# Redesigning a minibinder against an SseB domain-containing protein

The target was an SseB protein N-terminal domain-containing protein from Rubrobacteraceae, possibly just one domain of it.

Target sequence: MFEYLQGDEGYVLLGRMEGNVPGYLSYSADEGEVVCVFRGAAEAEEFYMHWRARIPGEGWGAVRPSTEDLIRVLENFDLVSVSPKPNPGVTEYLYTVEDFVRTLREPR

Starting minibinder, 86 residues: SIEPRDFEESGRDFRRKRGVTLEDIASYLSMVFLMSGRGPPSDEEDRERRIRVVREAAREISPEVEFEVTEDDEVLVSAPESLLAQ

Predicted structure:
């Protein structure tokens, strides 16, 4: 899974290339399109291994973009699931992209 | 709940028709560069290979898009105004 990990700090996406076009792990919810975001590569790997049978395509890996690049990726979605749980039945809190981006611009 | 999610691959935003800035193009090509290999470029051959991938991605946006990858692996972009912003 570790084909795309780069960067030192920041949130991680699960991504893959199809040809020369990048794509990111997401899902549809009633509220809109949800992108998965992780606090580190270990979280992303755990999630991927849990859901691997349900995730289409090959060559997925952890990607740690710069904050500005991450923001531009997120703008293609409606909602963000931060550190989604691998276990079924856990209710997830979903951020709007606007709210999540606000947290990225106001670091602690 | 035990319902499986329907996962998908998406997030290709650049070709949508919502006004485009130089920063949008640069960010898209930066992600292409980043995701073309594993970790930072391992050597000059790997770096040149990634630049070839970025060149193809840029050409698919427009043959008029020009770019440079700096020594710090930063993507700098120029493009005609007709391609940018509505």
């Amino acid at each position: 899974m570790f084909e795309y990990l780069q960067g030192d700090e920041g949130y991680v996406l699960l991504g893959r290339m199809e040809g020369n076009v990048p794509g990111y792990l997401s899902y549809s919810a009633d509220e809109g399109e949800v992108v998965c975001v992780f606090r580190g590569a270990a979280e992303a790997e755990e999630f991927y291994m849990h859901w691997r049978a349900r995730i289409p395509g090959e060559g997925w890996g952890a990607v740690r973009p710069s904050t500005e690049d991450l923001i531009r990726v997120l703008e293609n979605f409606d909602l963000v699931s931060v550190s989604p749980k691998p276990n079924p039945g856990v209710t997830e809190y979903l951020y709007t992209v606007e709210d999540f981006v606000r947290t990225l611009r106001e670091p602690r | 709940s035990i319902e499986p999610r329907d996962f998908e691959e998406s997030g290709r935003d650049f070709r949508r028709k919502r006004g485009v800035t130089l920063e949008d193009i640069a960010s898209y090509l930066s992600m292409v560069f980043l995701m073309s290999g594993r970790g930072p470029p391992s050597d000059e051959e790997d770096r040149e290979r990634r630049i070839r991938v970025v060149r193809e991605a840029a050409r698919e946006i427009s043959p008029e898009v020009e770019f440079e990858v700096t020594e710090d692996d930063e993507v700098l972009v120029s493009a005609p105004e007709s391609l940018l912003a509505q």

Nothing here was measured: the structures and the effects on binding are computed guesses, presumably sensible ones.

## The site

In the starting model, the binder's first strand paired with the target's backbone at Y24 and S26. Binder F7 rested in a hydrophobic pocket formed by target L25, Y27, F47, W51 and I55.

The binder's second helix laid M31, V32, L34 and M35 across another largely nonpolar patch, including target M17, P22, Y24 and V63. Alongside it, binder D24 formed a salt bridge with target R72, and binder S27 hydrogen-bonded to target D69. The third helix reached target N20.

Each round applied several changes to the incumbent, the best binder so far.

## Round 1: E9I+V32E+L34V+G39W

E9I+V32E+L34V+G39W came out far behind the starting design in the prediction, with no reliable placement on the target. Isoleucine could not keep E9's salt bridge to target R16, and V32E put a charge where valine had leaned on target P22. L34V also shortened a side chain that had reached target Q6 and V63. Any of these could have contributed.

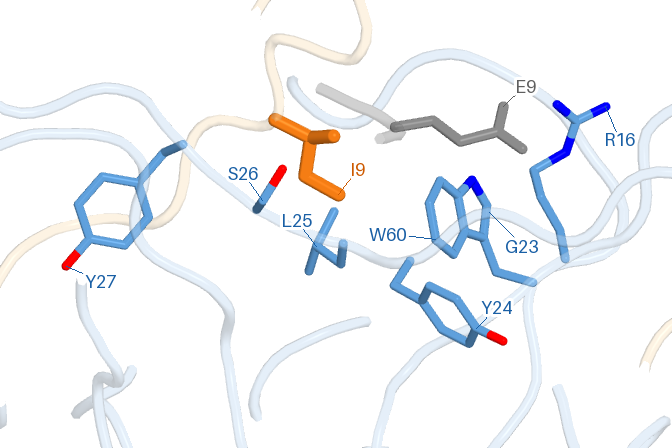
E9I near target R16 and W60, overlaid on the earlier pose, with the old side chain gray, the new one orange and target residues blue. The close-ups each come from a single predicted structure, whose polar contacts are dashed; only those that persist from model to model count as bonds in the text.

## Round 2: D6E+R12Q+D13N

D6E+R12Q+D13N was predicted to be severely damaging, and the binder's position became uncertain. Binder R12 had rested against target V21, while D6 and D13 only grazed the target. These sparse contacts did not explain so large a loss.

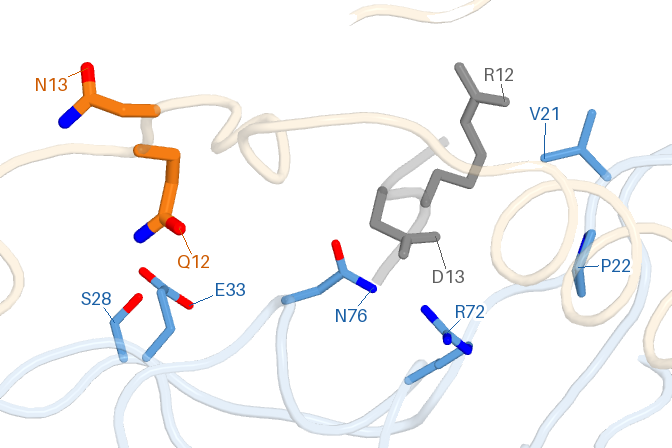
R12Q+D13N overlaid on the earlier pose, with target V21, P22 and N76.

## Round 3: E9Y+S36L+G37I

With E9Y+S36L+G37I, predicted affinity was much lower and no convincing complex emerged. The charge pairing with target R16 was again removed. Bulky side chains also replaced two small helix residues lying close to target M17 and Y4, which may have caused crowding.

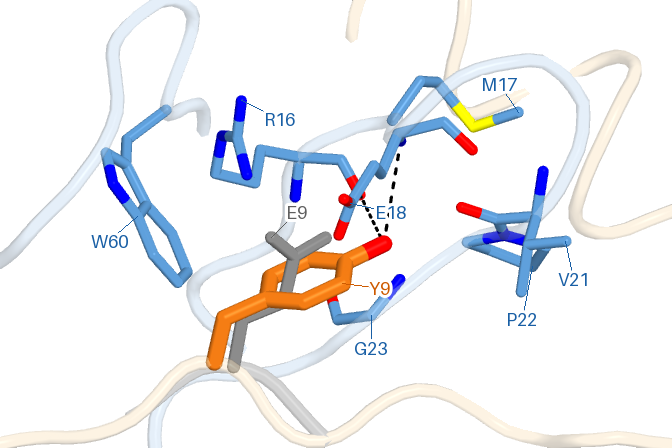
E9Y with target R16, E18 and W60.

## Round 4: E23Q+D24S+P40A+E56Y

E23Q+D24S+P40A+E56Y was far inferior by the score and could not be placed with confidence. Of the four original residues, only D24 had made a substantial contact, its salt bridge to target R72. Losing it was a plausible cause, though not tested alone.

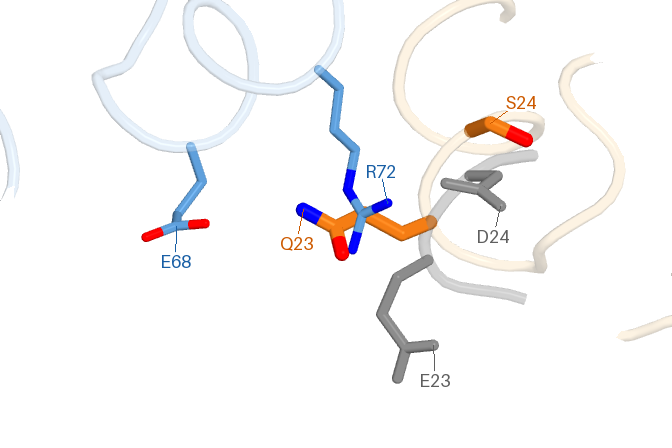
E23Q+D24S overlaid on the earlier pose, with target E68 and R72.

## Round 5: R16L+L34F+E60Y

The prediction put R16L+L34F+E60Y far behind, without a dependable binding arrangement. A rigid phenyl ring may have fitted poorly where L34 had met target Q6 and V63. E60Y also replaced a hydrogen-bond partner of target N20.

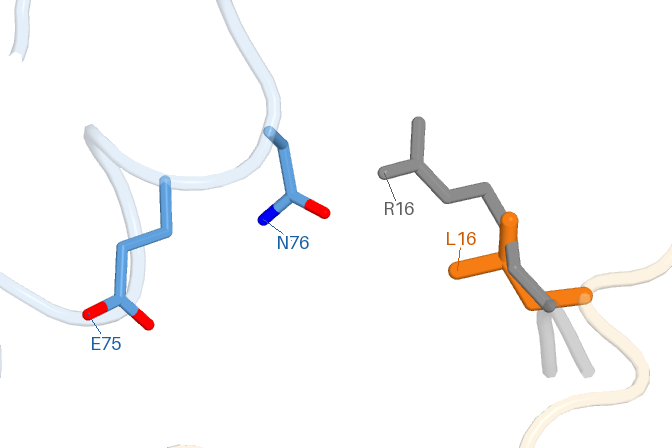
R16L overlaid on the earlier pose, with target E75 and N76.

## Round 6: E8Y+E23K+Y28H+E60D

E8Y+E23K+Y28H+E60D was predicted to be tolerated, without a gain, so the starting design remained the incumbent. Binder Y8 kept the backbone pairing with target S26 and hydrogen-bonded to target E33, removing a pairing of negative charges. However, K23 brought a positive charge beside target R72, perhaps offsetting that benefit. Binder H28 and D60 preserved their predecessors' contacts.

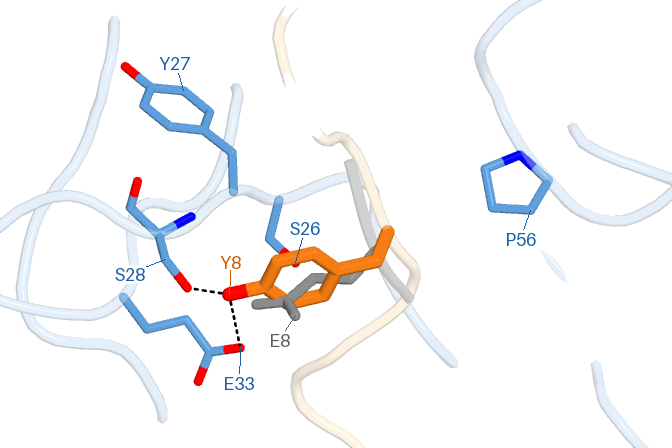
E8Y with target S26, Y27, S28 and E33.

## Round 7: Y28M+S30P+V53S

Y28M+S30P+V53S was inferior by the score. Binder M28 reached target V21 as well as P22, but S53 hardly met target N20, and the bonds from binder D24 and S27 to target R72 and D69 disappeared. Proline lacks the backbone hydrogen a helix needs, so S30P may have distorted this stretch.

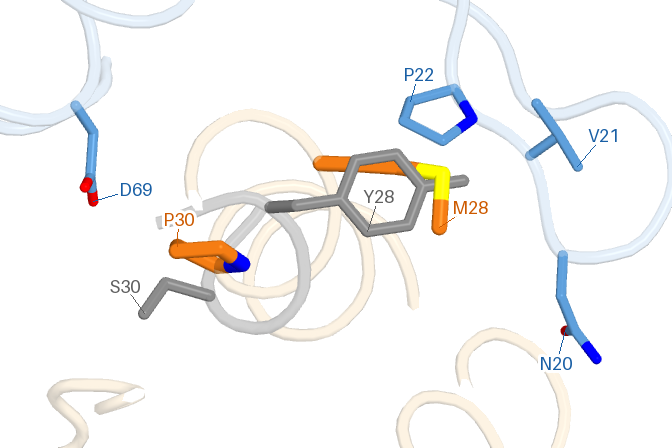
Y28M+S30P with target V21, P22 and D69.

## Round 8: P4F+D6T+Y28H+R38G

P4F+D6T+Y28H+R38G came out ahead in the prediction and became the incumbent. The pose shifted: where P4 had touched target R54, F4 now occupied the hydrophobic pocket previously held by binder F7.

In effect, the strand slid by three residues. Binder R5 took over the backbone pairing with target S26 and swapped its salt bridge from target E92 to E33. Binder T6 inherited E9's place against target R16, G23 and W60, and F7 paired with the backbone of target Y24. Elsewhere, H28 stayed on target P22, while G38 gave up the contact with target F2.

Offering the pocket a new aromatic ring plausibly drove the slide, although the four changes were not separated. From here on, the strand's positions had different neighbours.

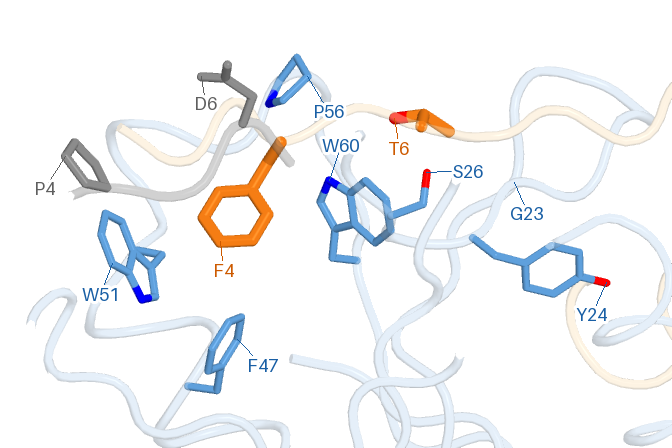
P4F+D6T with target F47, W51 and W60, the old binder overlaid on the new pose.

## Round 9: E8F+E9L+V20L

Predicted affinity was higher with E8F+E9L+V20L, and all three were carried forward. Binder E8 had touched target V21, whereas F8 spread across target E18, V21 and G23. Binder L9 kept its backbone bond to target P22 and traded a hydrogen bond with target N76 for packing. Nonpolar side chains seemed to suit these new surroundings better than two acids. Binder position 20 made no lasting target contact before or after.

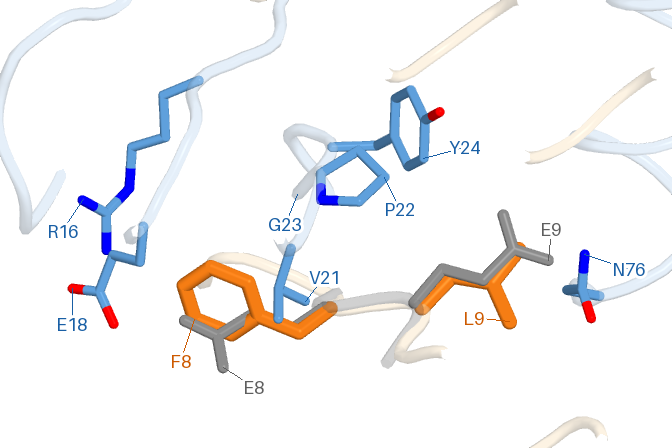
E8F+E9L with target E18, V21, P22 and N76.

## Round 10: F7W+E23W+M35K

F7W+E23W+M35K fell far behind in the prediction, leaving no trustworthy pose. Binder M35 had nestled among target G15, R16, M17, P22, Y24 and V63, where burying lysine's charge would probably be costly. Tryptophan might also have been too large for F7's place against target E33 and F77.

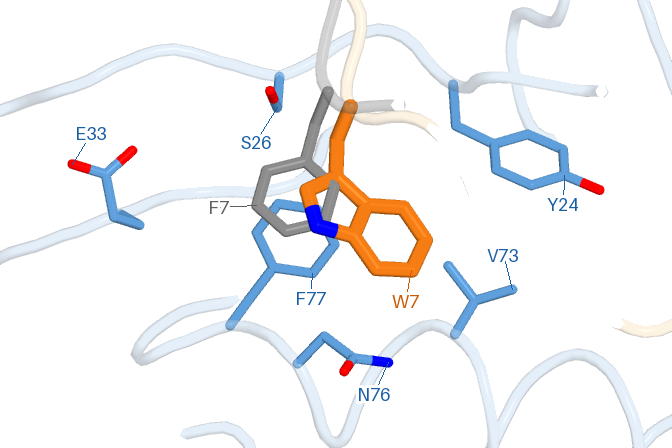
F7W with target Y24, E33 and F77.

## Round 11: I2V+S10R+V53Q

I2V+S10R+V53Q was about level by the score and was not kept. Like I2, binder V2 lay against target Y27 and bonded through its backbone to target R54. Binder R10 still touched target V21, while Q53 exchanged packing on target N20 for a hydrogen bond to the neighbouring G19 backbone.

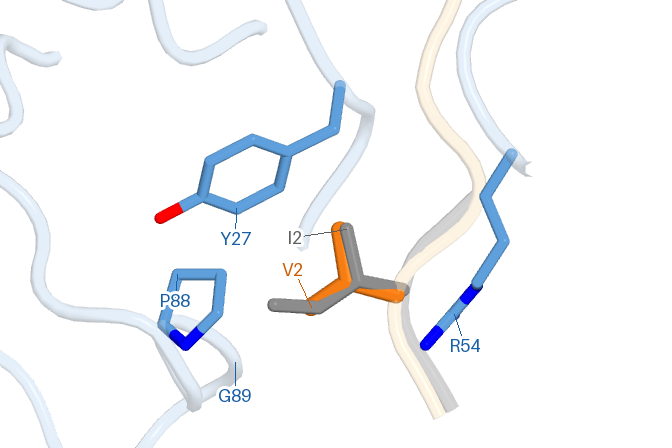
I2V with target Y27 and R54.

## Round 12: F7H+G39A+E56D

F7H+G39A+E56D left predicted affinity essentially unchanged, and the incumbent stood. Binder H7 lost contact with target E33 but retained F77 and the backbone bond to Y24, which requires no particular side chain. The shorter D56 still reached target N20.

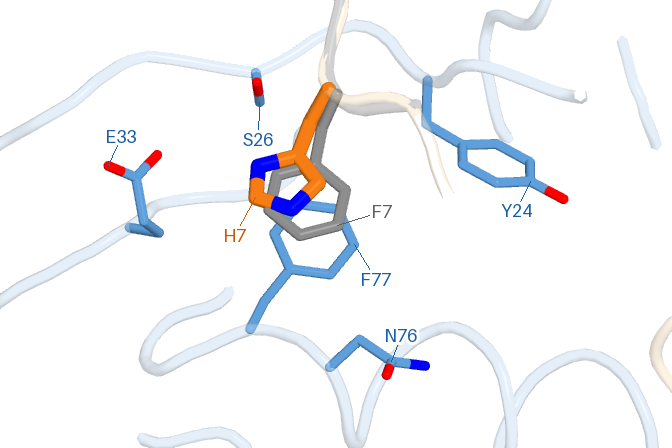
F7H with target Y24, E33 and F77.

## Round 13: F4L+P40A+E56Y

F4L+P40A+E56Y was predicted to be tolerated but did not displace the incumbent. Leucine kept F4's pocket contacts except target Y27, suggesting that hydrophobic bulk could serve without a ring. Binder Y56 stayed against target N20. P40A and E56Y had also appeared in round 4, so suspicion there leaned further toward E23Q and D24S, although the pose had since shifted.

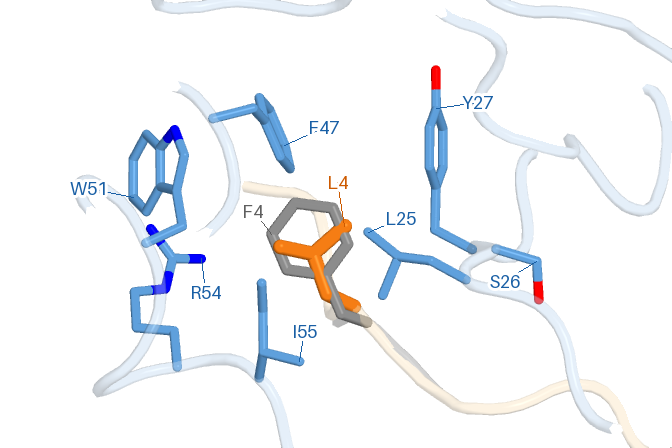
F4L with target L25, Y27, F47, W51 and I55.

## Round 14: M35R+G38D+P40G

M35R+G38D+P40G was predicted to be highly damaging, and its placement was unresolved. Binder positions 38 and 40 had contributed little direct contact. As in round 10, a positive charge replaced the enclosed M35, close to target R16, making that change the likeliest cause.

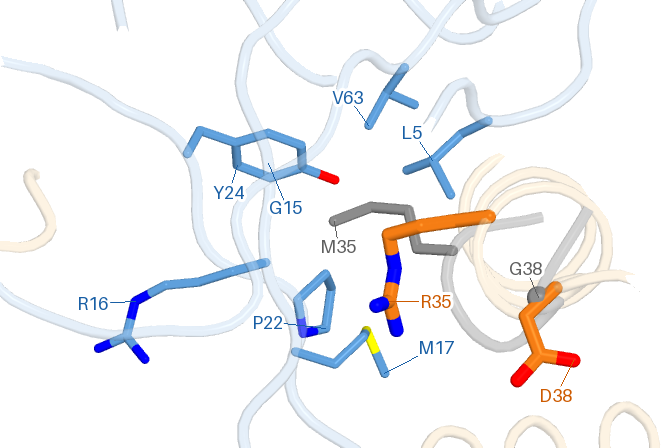
M35R+G38D overlaid on the earlier pose, with target R16, M17, Y24 and V63.

## Round 15: F14L+T21V+P40R

F14L+T21V+P40R was superior by the score and became the incumbent. Binder positions 14 and 40 had no persistent target contact, and binder V21 merely brushed target R72, as threonine had. Binder K17 also moved near that arginine, normally an unfavorable pairing. The contacts did not explain the gain.

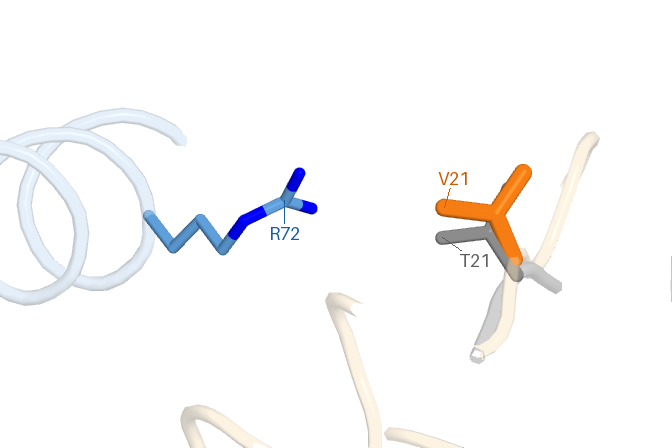
T21V with target R72.

## Round 16: L9Q+E23Q+D24E+S27K

For L9Q+E23Q+D24E+S27K, predicted affinity was much lower. Binder Q9 kept the backbone bond to target P22 but lost leucine's packing against target Y24 and N76, and binder M31 lost touch with target V73. Binder E24 preserved the salt bridge to target R72 and K27 added one to target E68, at the expense of S27's hydrogen bond. The extra charge pair apparently could not make up for these losses.

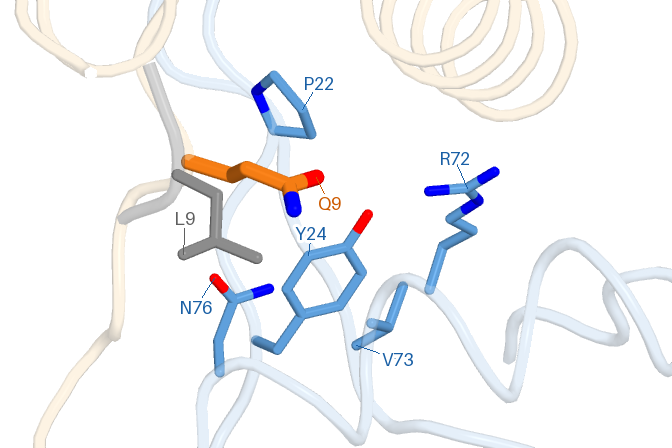
L9Q with target P22, Y24 and N76.

## Round 17: F4M+M35W+S36G+G39S

F4M+M35W+S36G+G39S came out behind in the prediction. Binder M4 remained in the pocket, gaining target C36 but losing W51. Binder W35 reached toward target L13 and A62, leaving methionine's contacts with R16 and P22. The large ring may have fitted less well, and glycine at 36 may have loosened the helix.

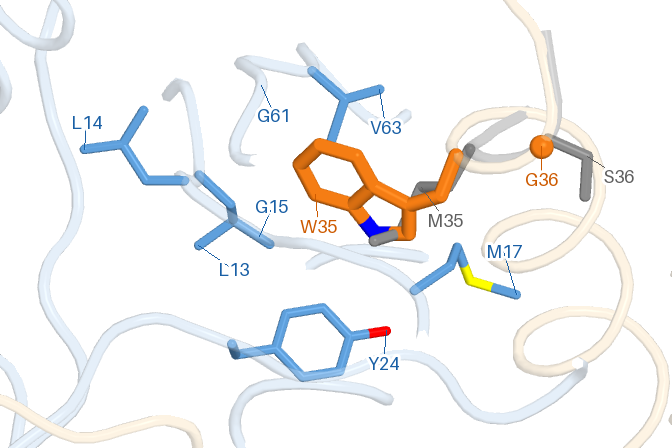
M35W+S36G with target L13, M17, Y24 and V63.

## Round 18: I2Y+F8L+M35W+V53H

I2Y+F8L+M35W+V53H was markedly inferior by the score. Binder Y2 reached target F47 and W51, possibly competing with F4, which lost target Y27. Binder L8 no longer covered target G23, H53 scarcely met target N20, and target R16 lost both its packing with position 35 and its hydrogen bond to T6. The damage probably had several sources.

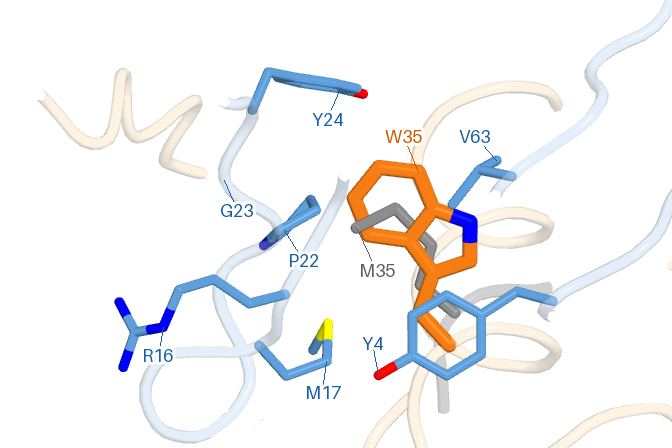
M35W with target M17, P22, Y24 and V63.

## Round 19: F7K+V21T+L22K+V75I

F7K+V21T+L22K+V75I roughly tied with the incumbent in the prediction and was not adopted. Binder K7 kept F7's backbone bond and packing, and formed a salt bridge with target E33 while binder R5 lost its own, perhaps an even trade. Reversing T21V within this set carried no evident cost.

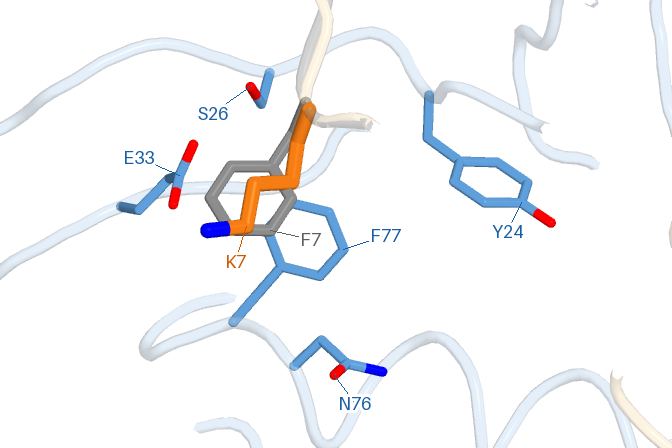
F7K with target Y24, E33 and F77.

## The final design

The best design came from round 15 and was far superior to the start by the score. It combined P4F+D6T+Y28H+R38G, E8F+E9L+V20L and F14L+T21V+P40R.

Final sequence: SIEFRTFFLSGRDLRRKRGLVLEDIASHLSMVFLMSGGGRPSDEEDRERRIRVVREAAREISPEVEFEVTEDDEVLVSAPESLLAQ

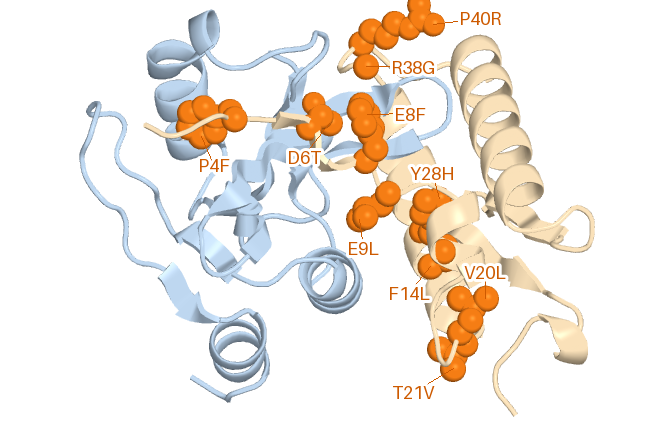
The final complex, with the target pale blue, the binder pale orange and side chains that differ from the start as orange spheres.

## What this target wants from a binder

The predictions favored a strand paired with the backbone of target P22, Y24 and S26, anchored by phenylalanine or leucine at binder position 4 in the pocket around target F47 and W51. Along that strand they favored T6 beside target R16, an aromatic residue at 8 and a nonpolar one at 9. Position 7 accepted phenylalanine, histidine or lysine.

On the second helix, they favored M31, V32, L34 and especially the flexible, uncharged M35 against the nonpolar patch, with D24 and S27 bonding to target R72 and D69. Binder positions 53, 56 and 60, near target N20, allowed some variation.

Because changes came in groups, individual preferences remain inferences. The clearest warning was against a positive charge or tryptophan at binder position 35. The predictions also argued against proline within the second helix, removing the acid at 24, and trading nonpolar packing at 9 or 32 for polar side chains.